# A Minibinder on the Helical Face of a Glutathione Transferase

## The surface and the two helices

The surface covered here is built mostly from helices. Greasy side chains such as leucine, valine, isoleucine and methionine are interspersed with tyrosines, and lysines and arginines are scattered among and around them. It belongs to a plant glutathione transferase, one of a family of enzymes that attach glutathione to other molecules.

Target sequence: MEQQEKYPPPKSKSRAIVRYYASKNAEHGPNLLGTTLEEKALVDQWLEVESHNFNDMIYGLVLQLEVLPRMGKPTDFKLVQKFVDNLDKVLDVYEERLSKSKYLAGDYYTIADMCHLPGITFLLTGNGFGHLIRERKSVNSWWNDISGRPAWKKVLELMK

The binder is a 64-residue minibinder with two helices joined by a loop. The first helix supplies most of the contacts, and the second adds a smaller set.

Starting binder sequence: MKKKKEEFRRLYDRLRRFFAWLIVYLILEEDDGDDDDELKKIENRAKSVLRRLKRFLSKRKKKR

Structure prediction before any mutation:
């Protein structure tokens, strides 16, 4: 029983939406969810890390550095530093993993890697956090791989 | 009168949805773009979320 019931789109969680479309597209496009049970489990595990330990910190930085100033409210720089410190710790875990693996969930590109593209783009753009990525050899190499794909360049043009 | 906590929750939810639709677009674009109609639908969803976020921010400017 390999296919889930996917009639309605996922309603609430951003990761669920991404998984839905990756599953829907897998018959005609690349398999971005992993092939073996072990690979699928690793994809799911790294999606949890991405959601709770990486992107939640990114959302906090966006709120403090982009949203609050546009609302005329002061930035809480203690919170900014806390989010940066947490990202620093998380990216040490990524560095160790990516020193042993080409992508987060193994030897091929999956949604576990893809979901980092918007958040790391934010870190590298205009806020002085680029060192978090570029000073880590394996993370930086991985970033250059996933961000250099033509499809991501098209997404960046879309955002303009 | 709603509290700041609910407004920030809505902002986080909109950011999450915006990122999600961008990744969905990326998934479909990795498939060599064979389904142009679906790509347009996803593009429109991402732009709609972004426009709602921009309008929300504009309404929330602090007054003196």
């Amino acid at each position: 029983m390999e296919q889930q019931e996917k009639y309605p789109p996922p309603k609430s969680k951003s990761r669920a939406i991404v998984r839905y479309y990756a599953s829907k597209n897998a018959e005609h496009g690349p398999n971005l969810l992993g092939t073996t049970l072990e690979e699928k489990a690793l994809v799911d595990q790294w999606l949890e890390v991405e959601s709770h330990n990486f992107n939640d910190m990114i959302y906090g930085l966006v709120l403090q550095l982009e949203v609050l100033p546009r609302m005329g409210k002061p930035t809480d720089f203690k919170l900014v530093q806390k989010f940066v410190d947490n990202l620093d710790k998380v990216l040490d875990v990524y560095e160790e993993r990516l020193s042993k693996s080409k992508y987060l969930a193994g030897d091929y590109y999956t949604i576990a890697d893809m979901c980092h593209l918007p958040g790391i783009t934010f870190l590298l753009t205009g806020n002085g956090f680029g060192h978090l990525i570029r000073e880590r050899k394996s993370v930086n190499s991985w970033w250059n791989d996933i961000s250099g794909r033509p499809a991501w360049k098209k997404v960046l043009e879309l955002m303009k | 009168m709603k509290k700041k906590k609910e407004e920030f929750r809505r902002l986080y939810d909109r950011l999450r949805r915006f990122f999600a639709w961008l990744i969905v677009y990326l998934i479909l674009e990795e498939d060599d773009g064979d389904d142009d109609d679906e790509l347009k639908k996803i593009e429109n969803r991402a732009k709609s979320v972004l426009r709602r976020l921009k309008r929300f921010l504009s309404k929330r400017k602090k007054k003196r």

Every structure and every outcome below is computed; nothing has been tested at the bench. Each mutant is compared with the template, meaning the best design so far, and replaces it only when it comes out ahead.

## The Gly29 turn and the middle of helix 1

The first mutant is Phe19→Met + Asp31→Leu, both in the binder's first helix. It comes out ahead in the prediction and becomes the template. Met19 keeps the contacts Phe19 had, with target Tyr59 and Pro118. Asp31 touched target Asn25 and hydrogen-bonded to the backbone of Gly29; Leu31 gives up that bond but packs against Asn25, Gly29, Pro30 and Leu32. A plausible reason is that a greasy side chain suits the neighbourhood of Leu32 and Pro30 better than a charged one, though the two mutations are not separated.

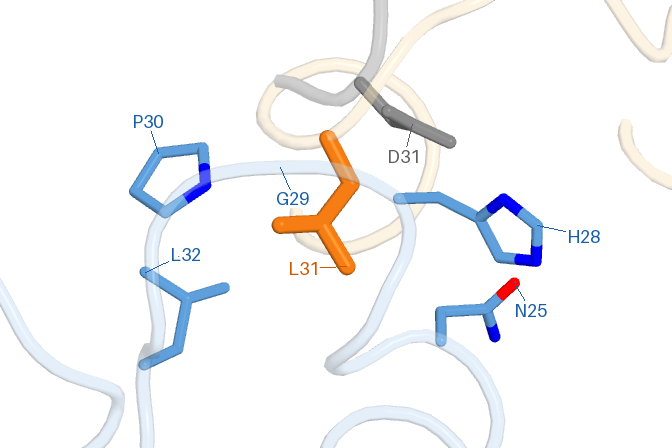
Asp31→Leu, with the old side chain in gray, the new one in orange and target residues Asn25, His28, Gly29, Pro30 and Leu32 in blue. Dashes in these pictures mark polar contacts in a single prediction; the text follows the consensus of the predictions, so the two can differ.

Next comes Leu11→Glu + Ile23→Ser, which puts a charge and a small polar group into the first helix. This mutant comes out behind in the prediction, and the template stands. Leu11 packed against target Val67, while Glu11 only grazes Val67 and Met71. Ile23 sat against Val18, Cys115 and Pro118; Ser23 makes only slight contact with Val18, Met114 and Cys115. The binder also shifts, and its Trp21 loses Ile17 and Tyr21. The likely cause is the loss of hydrophobic surface, but the pair does not show which position matters more.

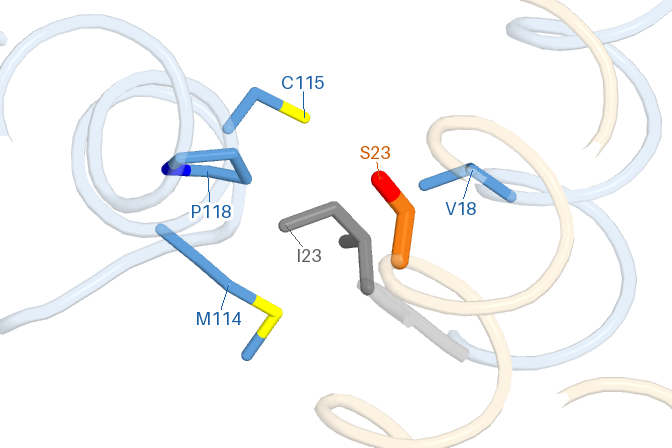
Ile23→Ser beside target residues Val18, Met114, Cys115 and Pro118.

Phe18→Asp + Glu38→Ser changes one residue in each binder helix. It comes out level with the template, which is kept. Phe18 packed against target Met159, and Asp18 has no lasting contact. Glu38 had only a light touch on Tyr21 and Lys24, and Ser38 has none. The binder moves, and its Leu50 now reaches Leu158 and Met159. Those new hydrophobic contacts may offset the loss of Phe18, which would explain the even result.

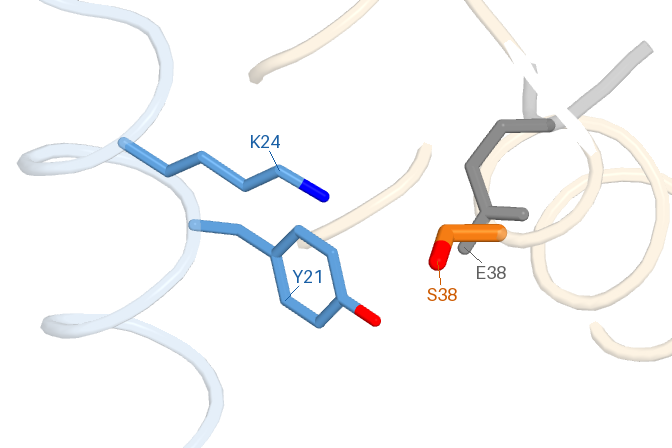
Glu38→Ser near target residues Tyr21 and Lys24, with the old binder laid onto the new pose.

## Around Tyr59 and the Lys11–Arg15 segment

Arg16→Trp + Arg60→Met replaces two positive charges, one in the first helix and one in a loop. The mutant comes out level in the prediction, so the template does not change. Arg16 formed a salt bridge with target Asp56 and a hydrogen bond to the backbone of Pro9, but it also lay close to the like-charged Lys11. Trp16 trades these for broad packing over Pro10, Lys11, Ser14, Arg15, Ser51, Asn55 and Tyr59. Met60 keeps the contact with Met71. Perhaps the wider aromatic surface roughly pays for the lost charge pair.

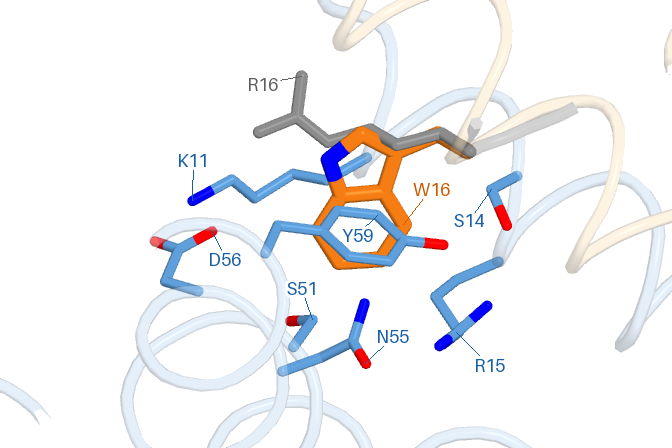
Arg16→Trp among target residues Lys11, Ser14, Arg15, Ser51, Asn55, Asp56 and Tyr59.

In Tyr12→Phe + Gly33→Met, the first mutation removes a single hydroxyl group and the second gives a loop glycine a long side chain. The mutant comes out ahead and is the new template. Tyr12 touched target Pro8, Pro9, Tyr59 and Leu63; Phe12 sits against Tyr59, Val62 and Leu63. Gly33 had no steady contact, whereas Met33 packs against Asn25 and His28. Losing a polar hydroxyl could suit the greasy Val62–Leu63 surface, although Met33 may deserve some or all of the credit.

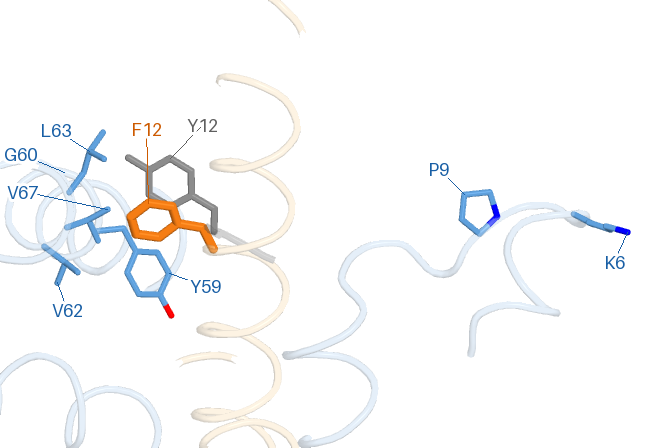
Tyr12→Phe with target residues Lys6, Pro9, Tyr59, Gly60, Val62, Leu63 and Val67.

Phe8→Thr + Leu26→Val trims two side chains in the first helix. It comes out ahead in the prediction, and both mutations are carried forward. Phe8 packed against target Leu68 and Met71, and Thr8 makes only faint contact with Leu63 and Met71. Val26 keeps Met114, Ala151 and Trp152, gains Leu117 and loses Val155. Elsewhere in the binder, Phe12 picks up Val67 and Tyr25 picks up Val155. The contacts at the two mutated positions do not explain the gain, and the pair leaves open which one brings it.

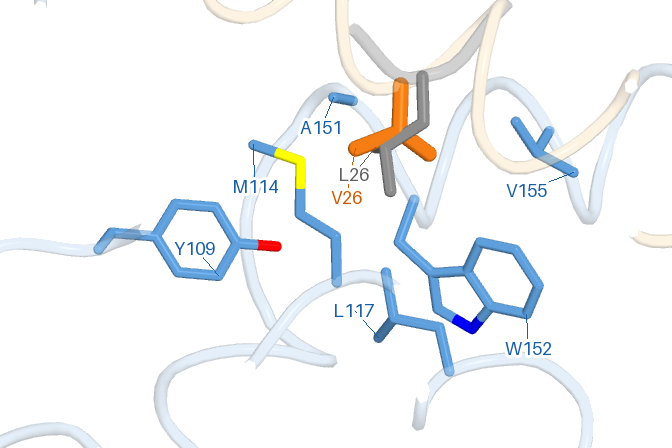
Leu26→Val against target residues Tyr109, Met114, Leu117, Ala151, Trp152 and Val155.

Arg16→Asp + Glu30→Gln reverses a charge at one position of the first helix and removes one at another. This mutant comes out ahead and becomes the template. Arg16 was packing on target Lys11 and Tyr59. Asp16 forms a salt bridge with Arg15 and hydrogen-bonds to Ser12, Ser14 and Tyr59. Gln30 keeps Tyr109 and Met114 but loses the salt bridge Glu30 had with Arg149. A negative charge is a natural match for a segment holding Lys11, Lys13 and Arg15, so Asp16 is the likelier source of the gain, though it is not isolated.

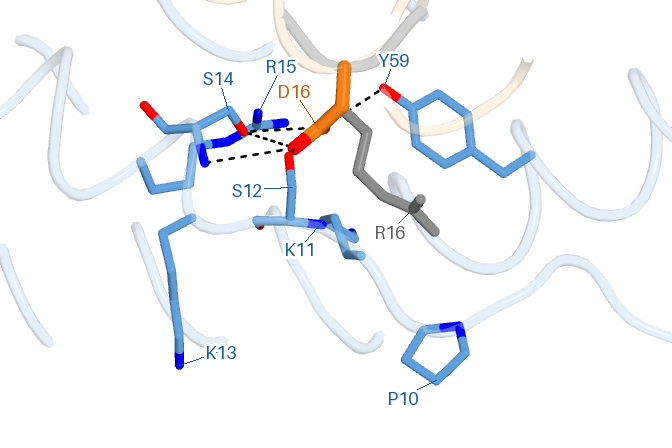
Arg16→Asp facing target residues Pro10, Lys11, Ser12, Lys13, Ser14, Arg15 and Tyr59.

## The Val155 helix, the Arg15 segment and Tyr21

Tyr25→Gln + Leu57→Asp makes two positions more polar, one in each binder helix. It comes out far behind in the prediction, and the template is retained. Tyr25 packed against target Lys154, Val155 and Leu158, of which Gln25 keeps only Val155. Asp57 gains a salt bridge with Arg70, but the hydrogen bond from the backbone of residue 57 to Arg70 is gone. The new charge pair clearly does not rescue the mutant. Loss of the broad aromatic surface at position 25 is a reasonable suspect.

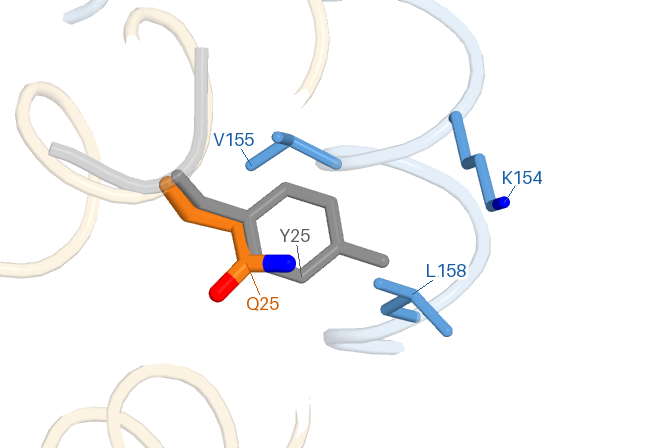
Tyr25→Gln next to target residues Lys154, Val155 and Leu158.

With Leu15→Tyr + Arg64→Gln, a larger aromatic residue enters the first helix and a charge leaves the tail. The mutant comes out behind, leaving the template in place. Tyr15 keeps target Tyr59 and even adds Val62, while residue 64 has no steady contact in either form. Yet binder Asp16 loses its salt bridge with Arg15, and Lys4 loses its hydrogen bond to the backbone of Met71. The bulkier ring may disturb its surroundings, so that one extra contact does not compensate.

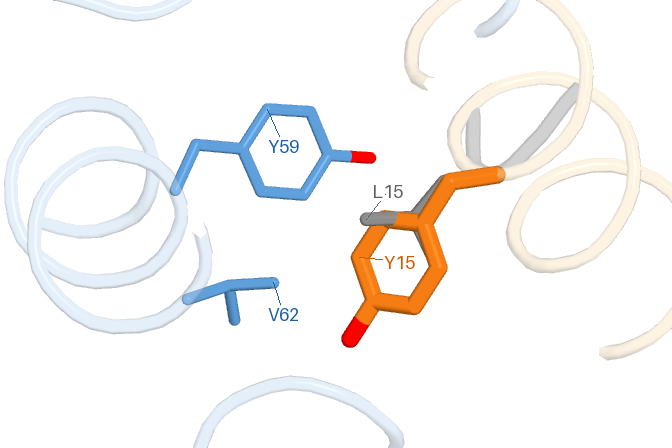
Leu15→Tyr beside target residues Tyr59 and Val62.

Arg9→Ile + Val24→Ile puts two branched greasy side chains on the first helix. It comes out level in the prediction, and the template stays. Ile9 holds the same contact with target Pro9 that Arg9 had. Val24 touched only Tyr21, and Ile24 reaches Ile17 and Val18 as well. Against that, Asp16 gives up its salt bridge with Arg15, and Ile27 loses Val18. The extra packing from a slightly larger side chain may simply be cancelled by these losses.

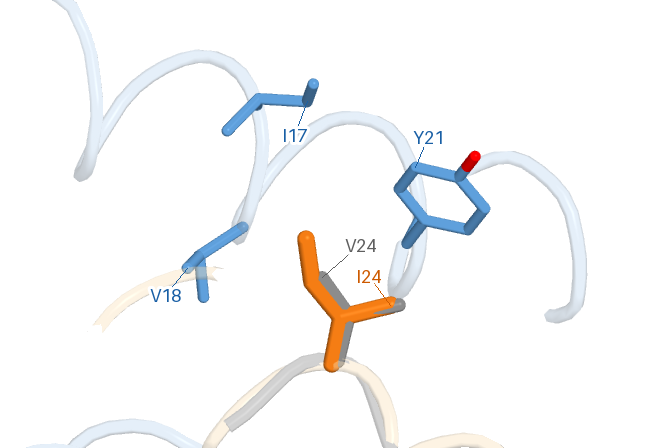
Val24→Ile with target residues Ile17, Val18 and Tyr21.

Asp16→Lys + Ala20→Asp moves the negative charge along the first helix and puts a positive one where it was. The mutant comes out far behind, so neither mutation is kept. Lys16 loses the salt bridge with target Arg15 and the hydrogen bonds to Ser12 and Ser14, and now packs against Lys11 and Tyr59. Asp20 does form a salt bridge with Arg15, but Ala20's contact with Ile17 disappears, and the binder shifts. A positive charge beside Lys11 is probably unfavorable, although Asp20 may contribute to the drop.

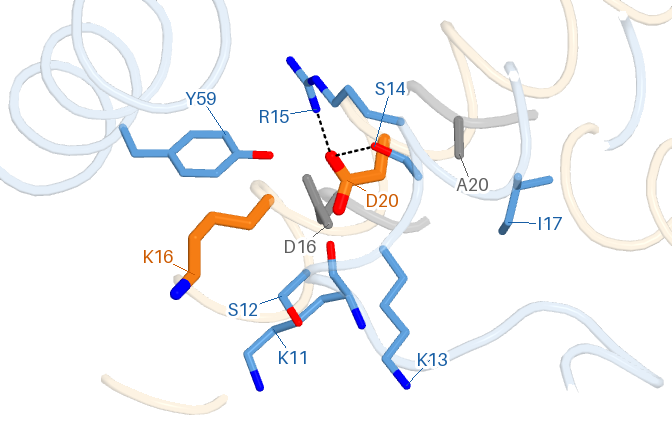
Asp16→Lys + Ala20→Asp around target residues Lys11, Ser12, Lys13, Ser14, Arg15, Ile17 and Tyr59.

Phe12→Tyr + Asp16→Arg restores the starting residues at both positions. It comes out far behind in the prediction, and the template holds. Phe12 packed against target Pro8, Pro9, Tyr59, Val62, Leu63 and Val67; Tyr12 keeps only Tyr59 and Leu63. Arg16 regains a salt bridge with Asp56 but loses the one with Arg15, along with the hydrogen bonds to the serines. The result agrees with a preference for negative charge at position 16, while the shrunken contact at position 12 could weigh just as much.

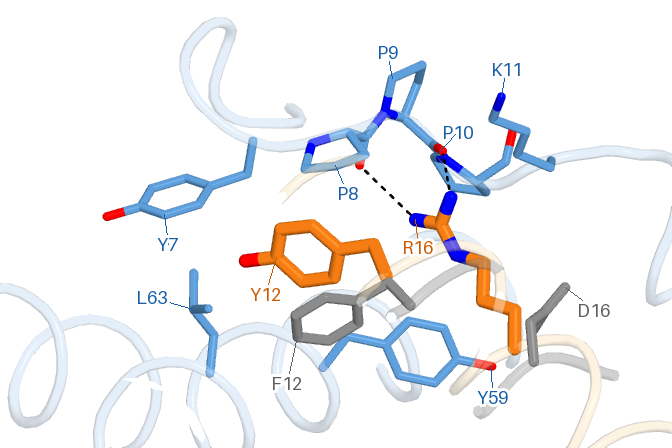
Phe12→Tyr + Asp16→Arg near target residues Tyr7, Pro8, Pro9, Pro10, Lys11, Tyr59 and Leu63.

## The Ile17 side, the Lys154 end and the proline stretch

Val24→Leu + Leu50→Tyr enlarges one side chain in each binder helix. This mutant comes out behind, and the template is unchanged. Leu24 keeps target Tyr21 and adds Ile17. Tyr50 still packs against Met159 and gains a hydrogen bond to its backbone. Neither site looks poorer for contacts, but Trp21 loses Ile17, and Asp16 loses both Arg15 and its packing on Tyr59. Added bulk may be disturbing these neighbours, and the pair cannot say at which position.

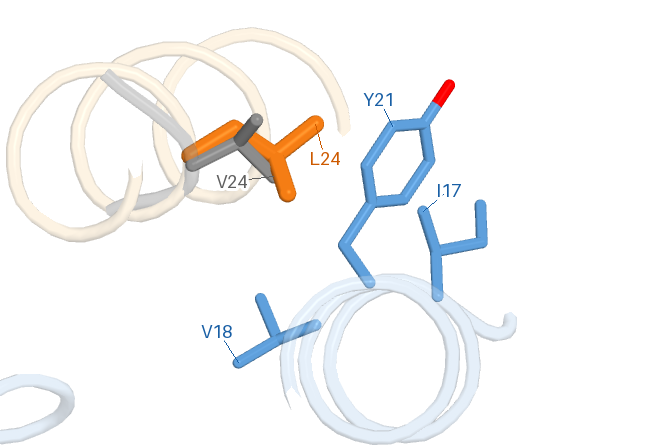
Val24→Leu beside target residues Ile17, Val18 and Tyr21.

Glu29→Pro + Lys47→Tyr again touches both helices. It comes out behind in the prediction, so the template remains. Glu29 packed against target Ala151 and Lys154 and formed a salt bridge with Lys154; Pro29 merely brushes Ala151. Tyr47 exchanges contact with Met159 for packing on Leu158 and a hydrogen bond to its backbone. The missing negative charge opposite Lys154 is a likely part of the loss, but the change at position 47 is not ruled out.

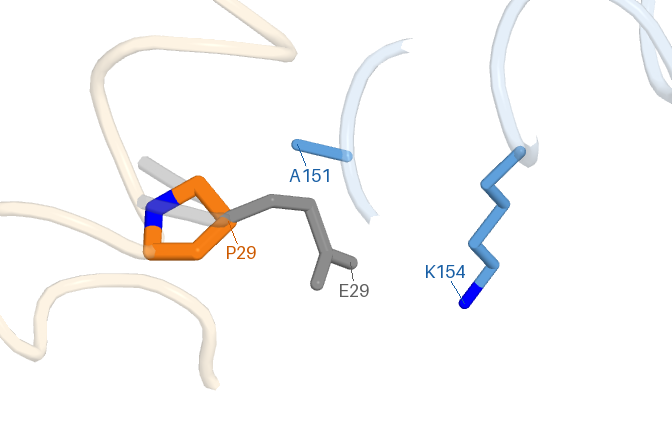
Glu29→Pro with target residues Ala151 and Lys154.

Glu29→Leu + Arg55→Asp places a greasy residue at position 29 and reverses a charge in the second helix. The mutant comes out behind, and the template is kept. Leu29 packs against target Ala151 and Lys154 just as Glu29 did, but without the salt bridge to Lys154. Residue 55 has no steady contact before or after. Since the packing survives, the lost charge pair is the most direct explanation, though Lys4 also loses its hydrogen bond to the backbone of Met71.

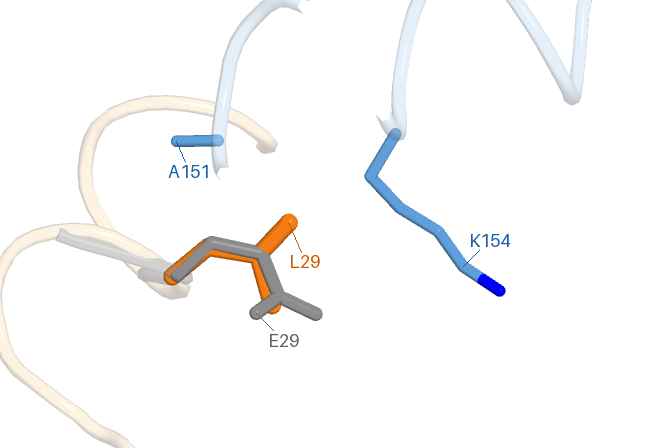
Glu29→Leu against target residues Ala151 and Lys154.

Phe18→Tyr + Leu22→Phe adds a hydroxyl at one position of the first helix and a ring at another. It comes out far behind in the prediction, and neither change is adopted. Tyr18 keeps the contact with target Met159. Phe22 keeps Val155 and Met159 but loses Trp152, and binder Ile23 loses Met114. The larger ring at position 22 may fit poorly among these side chains, but so short a list of lost contacts hardly accounts for so large a drop.

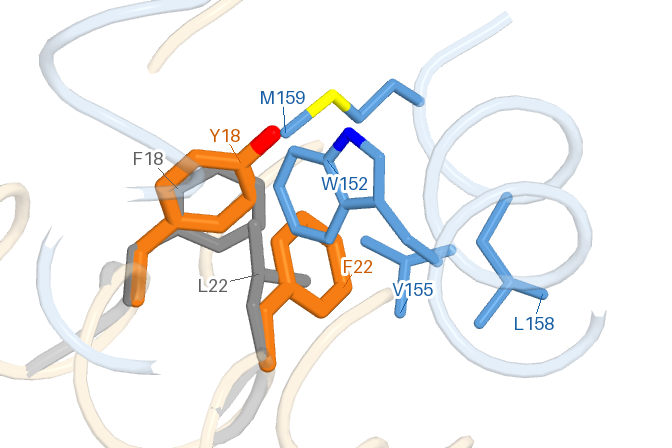
Phe18→Tyr + Leu22→Phe near target residues Trp152, Val155, Leu158 and Met159.

Phe12→Tyr + Ile27→Met changes two buried-side residues of the first helix. The mutant comes out far behind, and the template survives. Tyr12 touches only target Tyr7 and Tyr59, giving up Pro8, Pro9, Val62, Leu63 and Val67. Met27 keeps Val18 and Ala22 and gains Tyr21 and Met114, but loses Leu32 and Ile111. The polar hydroxyl may again sit badly on the greasy surface around position 12, with Met27 as a possible second cause.

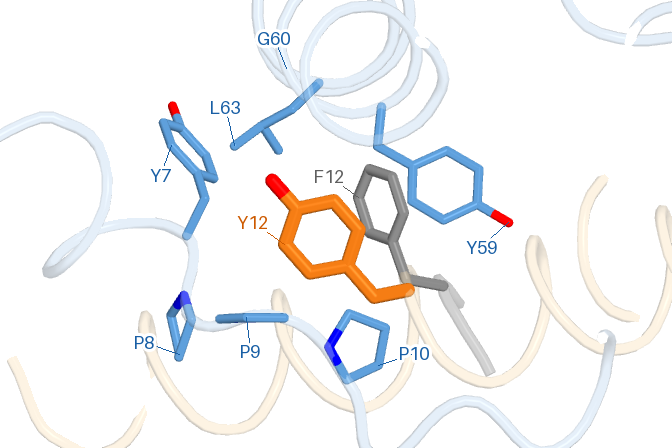
Phe12→Tyr with target residues Tyr7, Pro8, Pro9, Pro10, Tyr59, Gly60 and Leu63.

## The whole interface

The overall best is the Arg16→Asp + Glu30→Gln mutant, which also carries Phe19→Met, Asp31→Leu, Tyr12→Phe, Gly33→Met, Phe8→Thr and Leu26→Val. It comes out far ahead of the starting design in the prediction.

Best binder sequence: MKKKKEETRRLFDRLDRFMAWLIVYVILEQLDMDDDDELKKIENRAKSVLRRLKRFLSKRKKKR

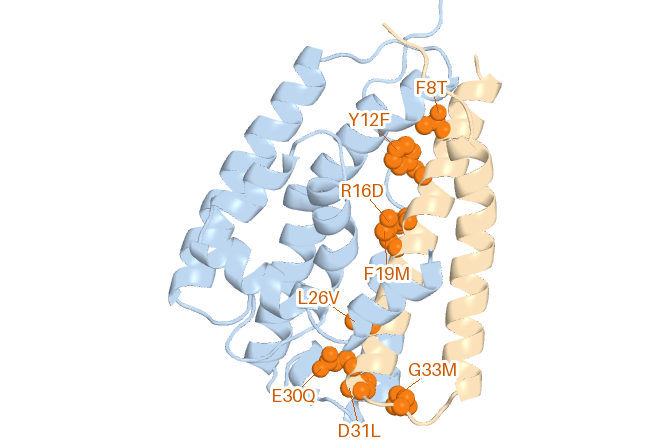
The whole complex, with the target in pale blue, the binder in pale orange and the side chains that differ from the start as orange spheres.

## What this target wants from a binder

The predictions favor a first helix that lays a greasy stripe along the target. Phe12 covers Pro8, Pro9, Tyr59, Val62, Leu63 and Val67, and tyrosine there goes with a large drop in both mutants that carry it, each time with a partner. Farther along, Leu22, Ile23, Val26 and Ile27 meet Val18, Met114, Trp152 and Val155, where medium-sized hydrophobic side chains are favored. Tyr25 lies over Lys154, Val155 and Leu158, and glutamine appears a poor substitute. Near the Gly29 turn, Leu31 and Met33 each arrive in a mutant that comes out ahead.

Charge needs matching to its place. Position 16 favors aspartate, facing Arg15, Ser12 and Ser14; lysine and arginine there accompany large drops, while tryptophan in place of the original arginine came out level. Position 29 favors glutamate opposite Lys154, since both replacements come out behind. Not every salt bridge is worth keeping or adding, however: the one to Arg149 is given up in the best design, and a new one to Arg70 does not save its mutant.

What to avoid, then, is polar or charged groups in the greasy stripe, positive charge beside Lys11 and Arg15, and extra bulk where the packing already works, as at positions 15 and 22. Position 24 accepts isoleucine without a predicted change, and position 18 looks tolerant in one pairing but not in another. Because the mutations came in pairs, these remain preferences to test one at a time.